User: The target is Protein YffB. Where does this nanobody sit on it?

Target sequence: MTITMYGITNCDTIKKARAWLESHDVAYRFHDYRVEGLEADRLDGWSSKVGWEILLNKSSTTFRGLSDTDRLSLDETKAKALMLAKPTMIKRPVLDLGDRILVGFKPDVYQQAVGGLK

Starting nanobody: QLQLVESGGGLVQPGGSLRLSCEASGFTFSKLFLGWYRQAPGKQRELVAFILTDDSVFYADSVKGRFTISRDNAKNTVYLQMNSLRPEDTAIYYCAAIGMIRGRLAKYWGKGTPVTVSS

Backbone model:
Amino acid sequence: MTITMYGITNCDTIKKARAWLESHDVAYRFHDYRVEGLEADRLDGWSSKVGWEILLNKSSTTFRGLSDTDRLSLDETKAKALMLAKPTMIKRPVLDLGDRILVGFKPDVYQQAVGGLK
Amino acid sequence: QLQLVESGGGLVQPGGSLRLSCEASGFTFSKLFLGWYRQAPGKQRELVAFILTDDSVFYADSVKGRFTISRDNAKNTVYLQMNSLRPEDTAIYYCAAIGMIRGRLAKYWGKGTPVTVSS
């Protein structure tokens, strides 16, 4: 099983999550959105698991720059297209465990999900 | 079959203007989100402008007020009008189409058209 963390290298939350995995000897790959992009099938799979509302970073500059009409008409198709167009609109990190994903970083959530995997 | 072809790039002096076009074939533009991206030498590709199915628009901060995205659904074409060009706008510009295609979320890229802004 390959564990993959998705995000952006220069984000403080990403640095904390990576440090946690490394200090707990959890093997993982890091996928930087800006370097490697994001495949539509990957995003679609995440949305199916946790829903687009969980994935969407409403605090992002891109989201806050949308008109009121765009925000009021937001739906799954539009949100997924926006996140695919600009992956910085996705909450980070996303830790992909295969059958499930974790959105954001909380040490107790990581411990419960992957703390016993070696 | 599904194709995006950019045109209109070239060499222009600072302060000048260019109009990029991107023509699509093989799908219905009116149901797709359309964007222009650019990639400068040694840099990562970045979103420049994006137009939604209801014609709402988004621009990167670096191009607001200078660039205008629009589309003509009858011609399956999306445009980028670039005014007040600066040397930092030098990049390869890519058209992208994003949406539900053949029942799946997909993103398609054009080949790119180079733009050079040089004094």

Model: The site is mostly helical. The target's Ala81, Leu82, Leu84 and Ala85 form a nonpolar patch, with Lys78, Lys80, Asp41, Asp44 and Asp70 around it. All structures and effects described here are computed predictions, not measurements. Numbering runs sequentially along each chain, without an antibody scheme. Each mutant is compared with the parent, the best design so far.

User: What happens with Phe33Met and Leu105Gly in the binder?

Model: Predicted binding is far weaker. In the parent, Phe33 in CDR1 rests against target Lys78 and Ala81, while Leu105 in CDR3 meets Ala40, Lys80 and Leu84. The mutant cannot be placed reliably, but losing a ring and a whole leucine side chain plausibly removes too much packing.

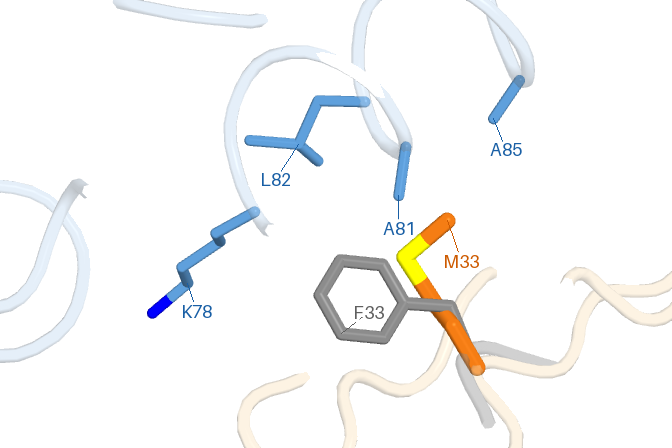
Phe33Met overlaid on the parent's pose, with the old side chain gray, the new one orange, and target Lys78, Ala81, Leu82 and Ala85 blue. These views use one predicted model apiece and draw its polar contacts as dashes; the text follows the consensus of the predictions, so the two can differ.

User: What about Ile98Ala with Leu105Arg?

Model: This pair is predicted to impair binding severely. Ile98 in CDR3 normally covers target Ala81, Leu84 and Ala85. No dependable pose emerges; alanine may leave that patch uncovered, while arginine would bring positive charge toward target Lys80.

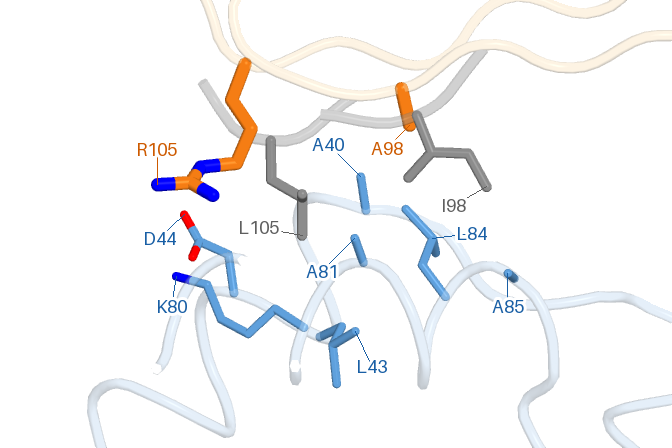
Leu105Arg and Ile98Ala on the parent's pose, near target Ala40, Lys80, Ala81 and Leu84.

User: And Phe33Leu with Phe50Ser?

Model: The mutant is predicted to bind much worse. Both rings disappear, including that of Phe50 in CDR2, which lies over target Leu82 and Ala85. The new contacts are uncertain, though a small polar serine seems a poor cover for that surface.

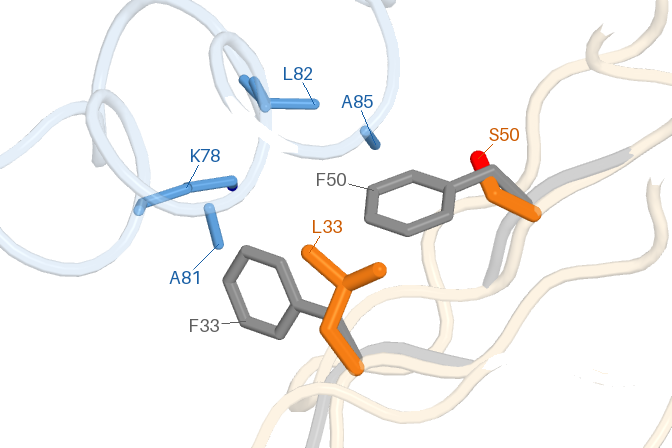
Phe33Leu and Phe50Ser on the parent's pose, beside target Lys78, Ala81, Leu82 and Ala85.

User: How do Arg104Tyr and Lys107Trp fare in CDR3?

Model: They are computed to be highly unfavorable. The parent's Arg104 forms a salt bridge with target Asp41, and Lys107 touches Leu84 and hydrogen-bonds to its backbone. The mutant has no trustworthy pose, but neutral rings probably substitute poorly for these flexible, charged side chains.

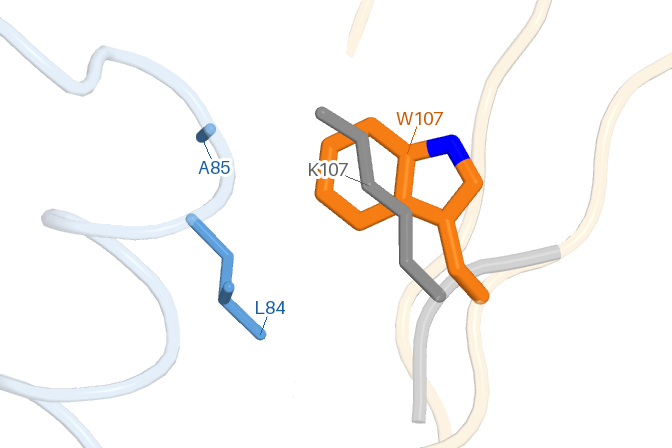
Lys107Trp beside target Leu84 and Ala85.

User: What do Met100Val and Lys107Arg do?

Model: They are predicted to improve binding, and this mutant becomes the parent. CDR3 position 100 only grazes target Thr77 either way. Arg107 keeps both Leu84 interactions and adds a hydrogen bond to the target's Leu38 backbone, while the backbone of binder Leu105 gains one to Asp44. Arginine's multiple donors may let it bridge two parts of the target, though its effect is not isolated.

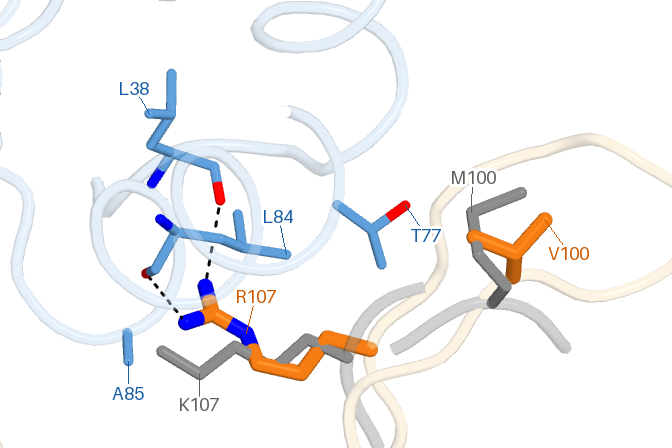
Lys107Arg and Met100Val with target Leu38, Thr77, Leu84 and Ala85.

User: How about Phe50Ile with Leu105Tyr?

Model: The modelled interface deteriorates sharply. Ile50 loses target Ala81 and scarcely reaches Leu82 and Ala85. Tyr105 hydrogen-bonds to the Ala81 backbone but gives up Leu43 and Leu84. Binder Ile98 also loses Leu84 and Ala85, and framework Tyr37 its bond to Ala85. One new hydrogen bond apparently cannot repay so much lost contact.

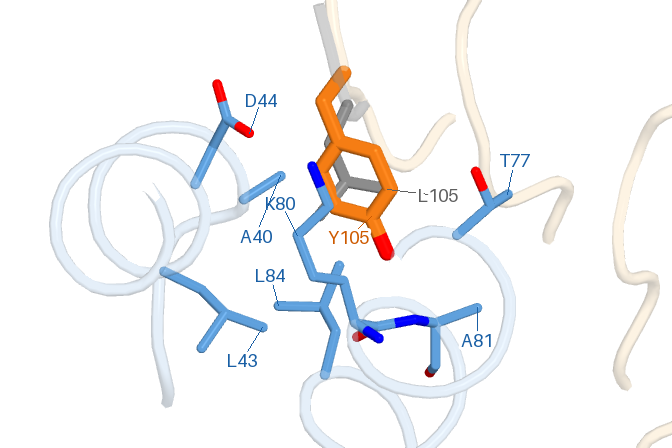
Leu105Tyr among target Ala40, Asp44, Lys80, Ala81 and Leu84.

User: And Ile98Val with Val100Asn?

Model: Predicted binding is weaker. Valine, one carbon smaller than isoleucine, keeps target Ala81 and Leu84 but misses Ala85, and Asn100 loses the faint touch on Thr77. Reduced nonpolar coverage is a likely cause.

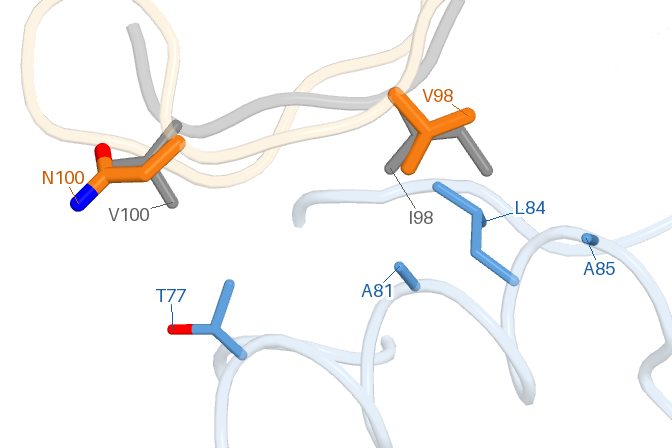
Ile98Val and Val100Asn with target Thr77, Ala81, Leu84 and Ala85.

User: What comes of Leu52His and Ala106Lys?

Model: Predicted binding is essentially unchanged, so the parent stays. His52 in CDR2 settles against target Asp70, Lys78 and Leu82, which leucine only brushes. Lys106 in CDR3 skims Ala40, as alanine does, and also Asp41. Closer contact alone does not guarantee a gain.

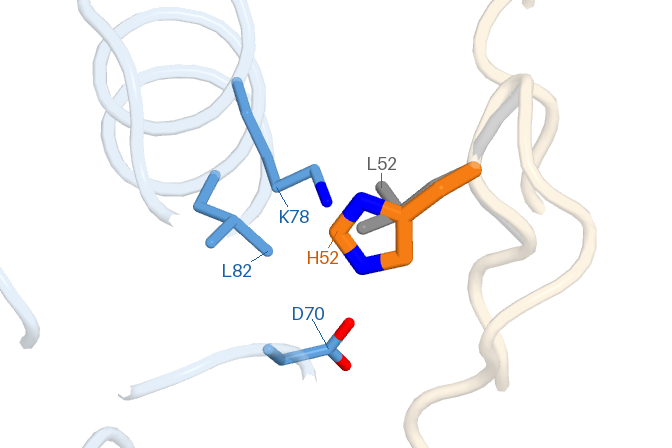
Leu52His beside target Asp70, Lys78 and Leu82.

User: What about Phe33Met with Phe50Val?

Model: The pair is computed to be unfavorable. Met33 keeps target Ala81 but trades Thr77 and Lys78 for Leu82, while Val50 loses Ala81 and hardly reaches Leu82 or Ala85. The backbone bond from binder Leu105 to Asp44 also goes. Broad rings seem to cover this helix better.

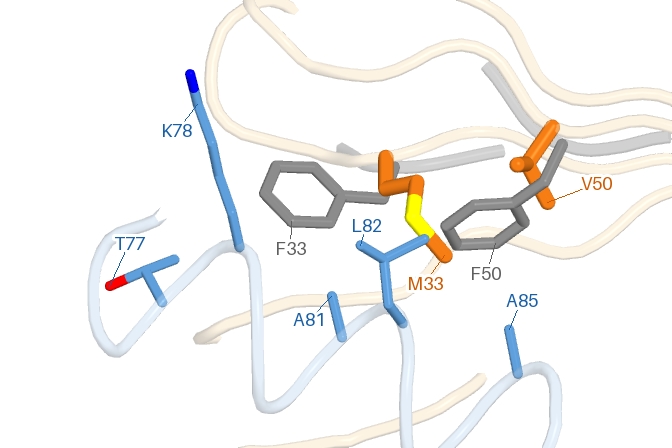
Phe33Met and Phe50Val against target Thr77, Lys78, Ala81, Leu82 and Ala85.

User: And Arg104Lys with Leu105His?

Model: This mutant is predicted to bind far worse. Its placement is too uncertain to assign contacts. Lysine keeps the charge but may fall short of target Asp41, and polar histidine may fit poorly where leucine lies among Ala40, Leu43 and Leu84.

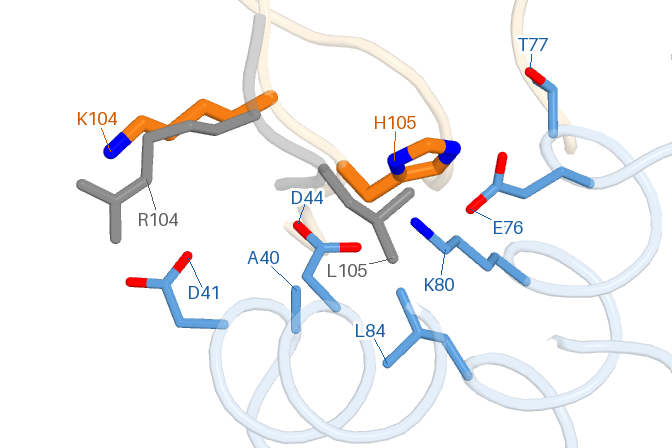
Leu105His and Arg104Lys near target Ala40, Asp41, Asp44, Lys80 and Leu84.

User: How do Ser56Pro and Leu105Val fare?

Model: The modelled interface improves, and both replacements carry forward. Pro56 in CDR2 gives up serine's hydrogen bond to target Asp70. Val105 no longer packs against Leu43 or Asp44, but keeps Ala40, Lys80, Leu84 and its backbone bond to Asp44. Binder Val57 now meets Leu66, and the Gly103 backbone bonds to Lys80, although framework Gln44 loses Arg34. Binder Asp55 replaces Asp54 as the like charge near Asp70. The benefit may come from both loops settling differently.

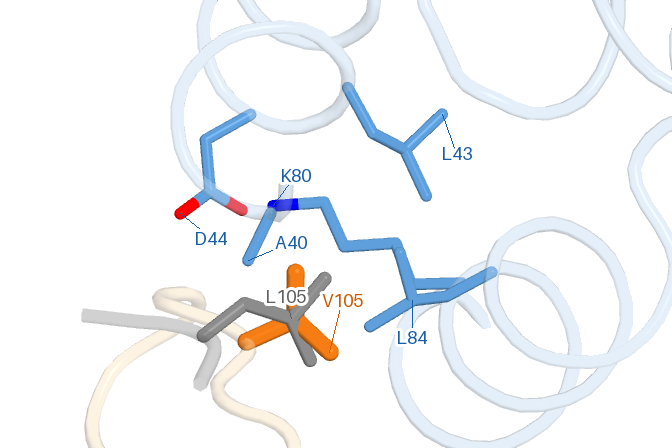
Leu105Val among target Ala40, Leu43, Asp44, Lys80 and Leu84.

User: What do Ile98Asn and Arg104Lys do?

Model: They are predicted to impair binding greatly. Asn98 touches target Ala81 and bonds to its backbone but abandons Leu84 and Ala85. Lys104 loses the Asp41 salt bridge and merely grazes Asp44. Hydrogen bonds from binder Tyr37 and Gly103 vanish too. An amide probably suits this nonpolar patch poorly, and keeping a charge need not keep a salt bridge.

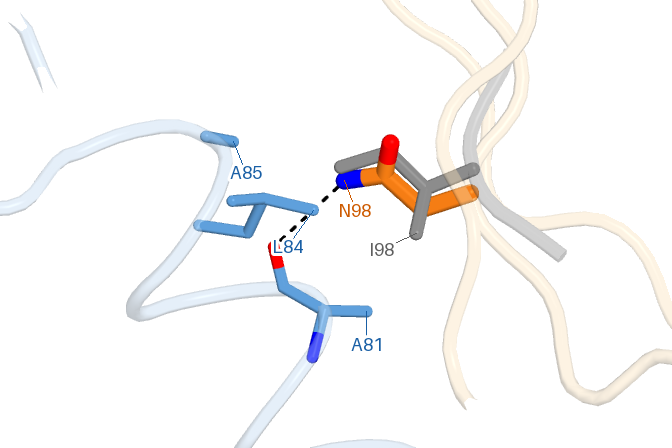
Ile98Asn beside target Ala81, Leu84 and Ala85.

User: What about Gly99Ala with Ile101Ser?

Model: Predicted binding is stronger, making this the parent. Neither CDR3 position holds a steady contact with the target, before or after. Binder Leu52 gains contact with target Asp70 and Asp55 no longer sits close to that like charge, while Tyr37 loses its bond to Ala85. The contacts offer no clear explanation; an effect on loop shape is possible.

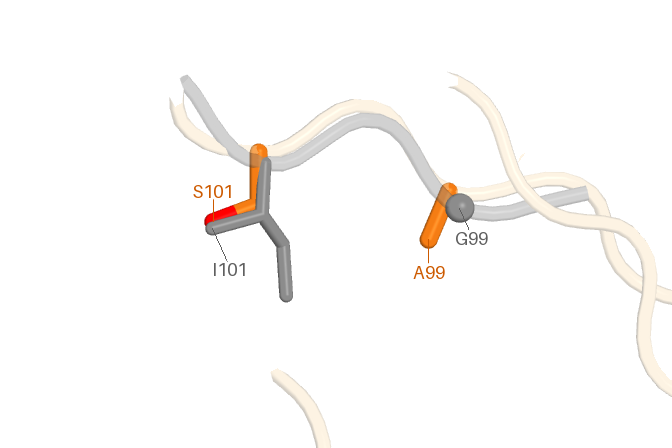
Gly99Ala and Ile101Ser, with no target residue near enough to draw.

User: And Phe50Ser with Ile98Pro?

Model: The combination is computed to be very unfavorable. The parent's two side chains together cover target Ala81, Leu82, Leu84 and Ala85. No reliable pose results, presumably because much of that cover is gone; proline may also distort the start of CDR3.

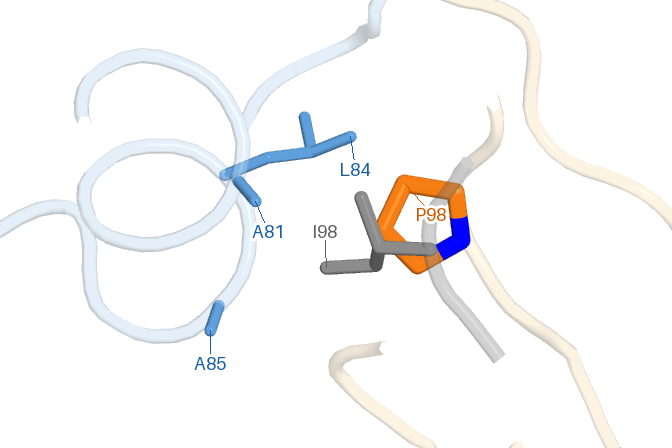
Ile98Pro with target Ala81, Leu84 and Ala85.

User: What happens with Val57Ser and Gly103Gln?

Model: The modelled interface deteriorates greatly. Ser57 in CDR2 loses valine's contact with target Leu66, and Gln103 in CDR3 loses the backbone bond to Lys80. The binder shifts: its Phe33 leaves Thr77 and Lys78 for Leu82, its Asp54 meets Thr69, and its Leu47 leaves Ala85. Glycine may permit a backbone shape that other residues resist.

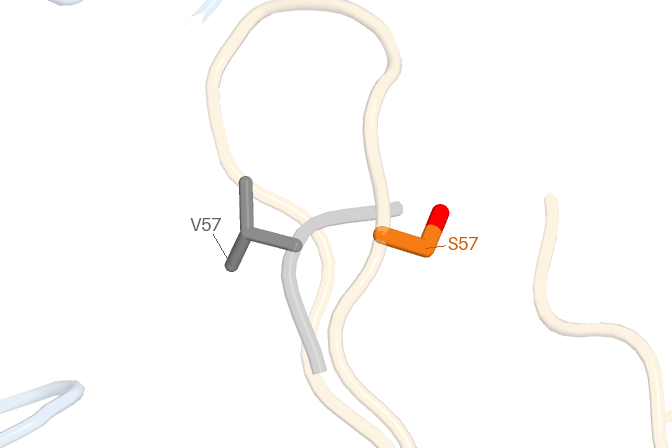
Val57Ser, with the parent overlaid on the mutant's pose and no target residue near enough to draw.

User: How about Leu52Tyr with Gly103Trp?

Model: Predicted binding is much weaker. Tyr52 exchanges target Asp70 and Leu82 for Lys78, and binder Thr53 loses its hydrogen bond to Asp70. Trp103 only brushes Asp44 and Lys80, without glycine's backbone bond. Binder Tyr37 regains its bond to Ala85, but Asp55 again approaches Asp70. The added bulk may unsettle both loops.

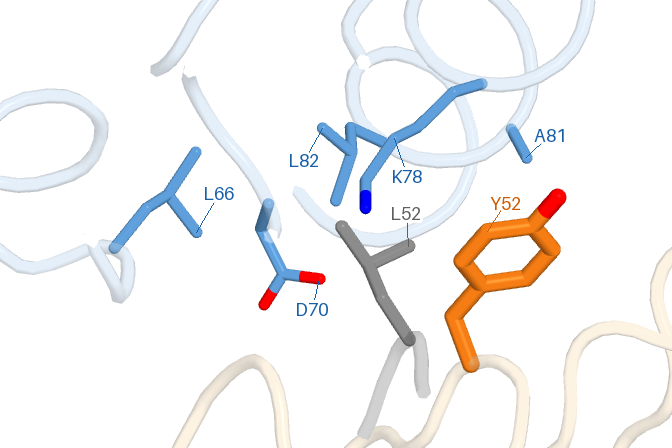
Leu52Tyr near target Leu66, Asp70, Lys78 and Leu82.

User: And Phe50Ile with Leu52Asp?

Model: The mutant is predicted to bind far worse. Ile50 retains only target Ala85, and Asp52 swaps leucine's packing for a negative charge beside Asp70, which probably repels it. Binder Thr53, Val57 and Ile98 lose contacts as well, and gains at Tyr37, Gln44 and Arg107 apparently cannot compensate.

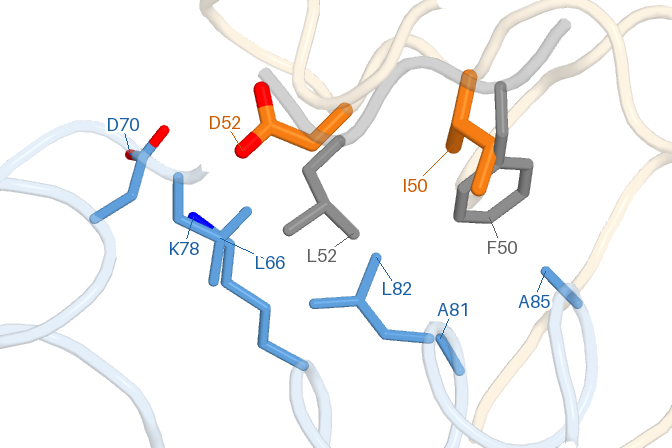
Leu52Asp and Phe50Ile with target Asp70, Ala81, Leu82 and Ala85.

User: What comes of Gly103Asn and Val105Lys?

Model: They are computed to be strongly unfavorable. Asn103 loses the backbone bond to target Lys80. Lys105 only skims Ala40, Asp41 and Asp44, forfeiting valine's packing and backbone bond. Despite the nearby acids, this spot seems to prefer a compact nonpolar side chain.

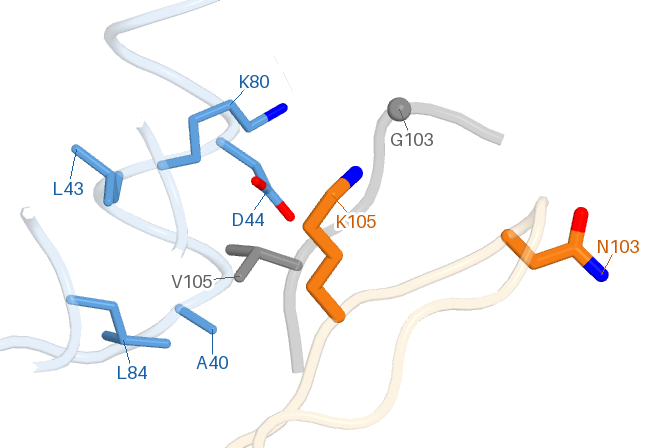
Val105Lys and Gly103Asn near target Ala40, Asp44, Lys80 and Leu84.

User: What about Phe50Ile with Ile98Leu?

Model: These replacements are predicted to impair binding severely. Ile50 loses target Ala81 and Leu82, Leu98 loses Ala85, and binder Val105 parts from Ala40. Both new residues are hydrophobic, which suggests that size and branching matter too.

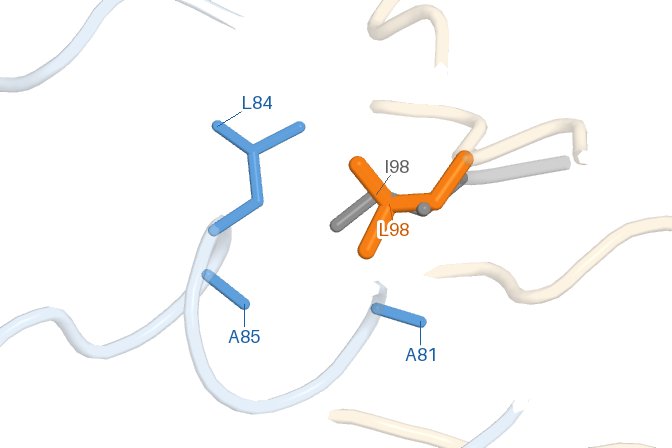
Ile98Leu beside target Ala81, Leu84 and Ala85.

User: Which design is best overall?

Model: The one carrying Ser56Pro, Gly99Ala, Met100Val, Ile101Ser, Leu105Val and Lys107Arg. It is predicted to bind far better than the starting nanobody, with a confidently modelled interface.

Its sequence: QLQLVESGGGLVQPGGSLRLSCEASGFTFSKLFLGWYRQAPGKQRELVAFILTDDPVFYADSVKGRFTISRDNAKNTVYLQMNSLRPEDTAIYYCAAIAVSRGRVARYWGKGTPVTVSS

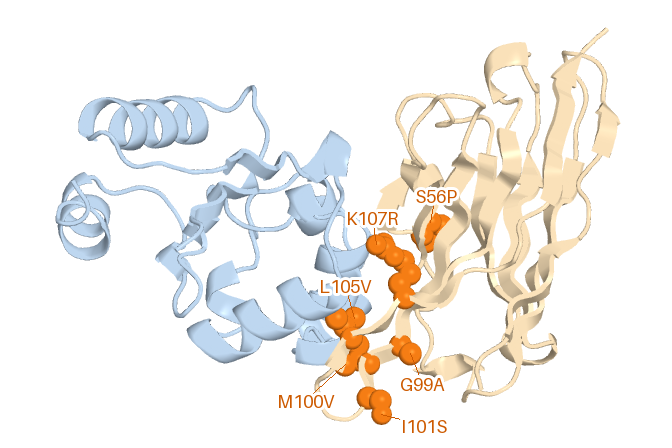
The whole final complex, with the target pale blue, the binder pale orange and side chains that differ from the start as orange spheres.

User: What does this target want from a binder?

Model: The predictions favor close nonpolar cover over target Ala81, Leu82, Leu84 and Ala85: phenylalanine at binder positions 33 and 50, isoleucine at 98, and valine or leucine at 105. Around that core, they favor Arg107 bonding to the target backbone, Val57 against Leu66, and backbone hydrogen bonds from Gly103 to Lys80 and from Val105 to Asp44. Binder Pro56, Ala99 and Ser101 may help indirectly. Because the replacements come in pairs, each individual preference is an inference.

The predictions argue against removing either ring, reshaping Ile98, adding a side chain at 103, or placing acidic residues near target Asp70. They also disfavor glycine, rings or positive charges at 105, and every mutant that replaces Arg104 fares poorly. Above all, they favor keeping the nonpolar core packed over trading it for an extra hydrogen bond.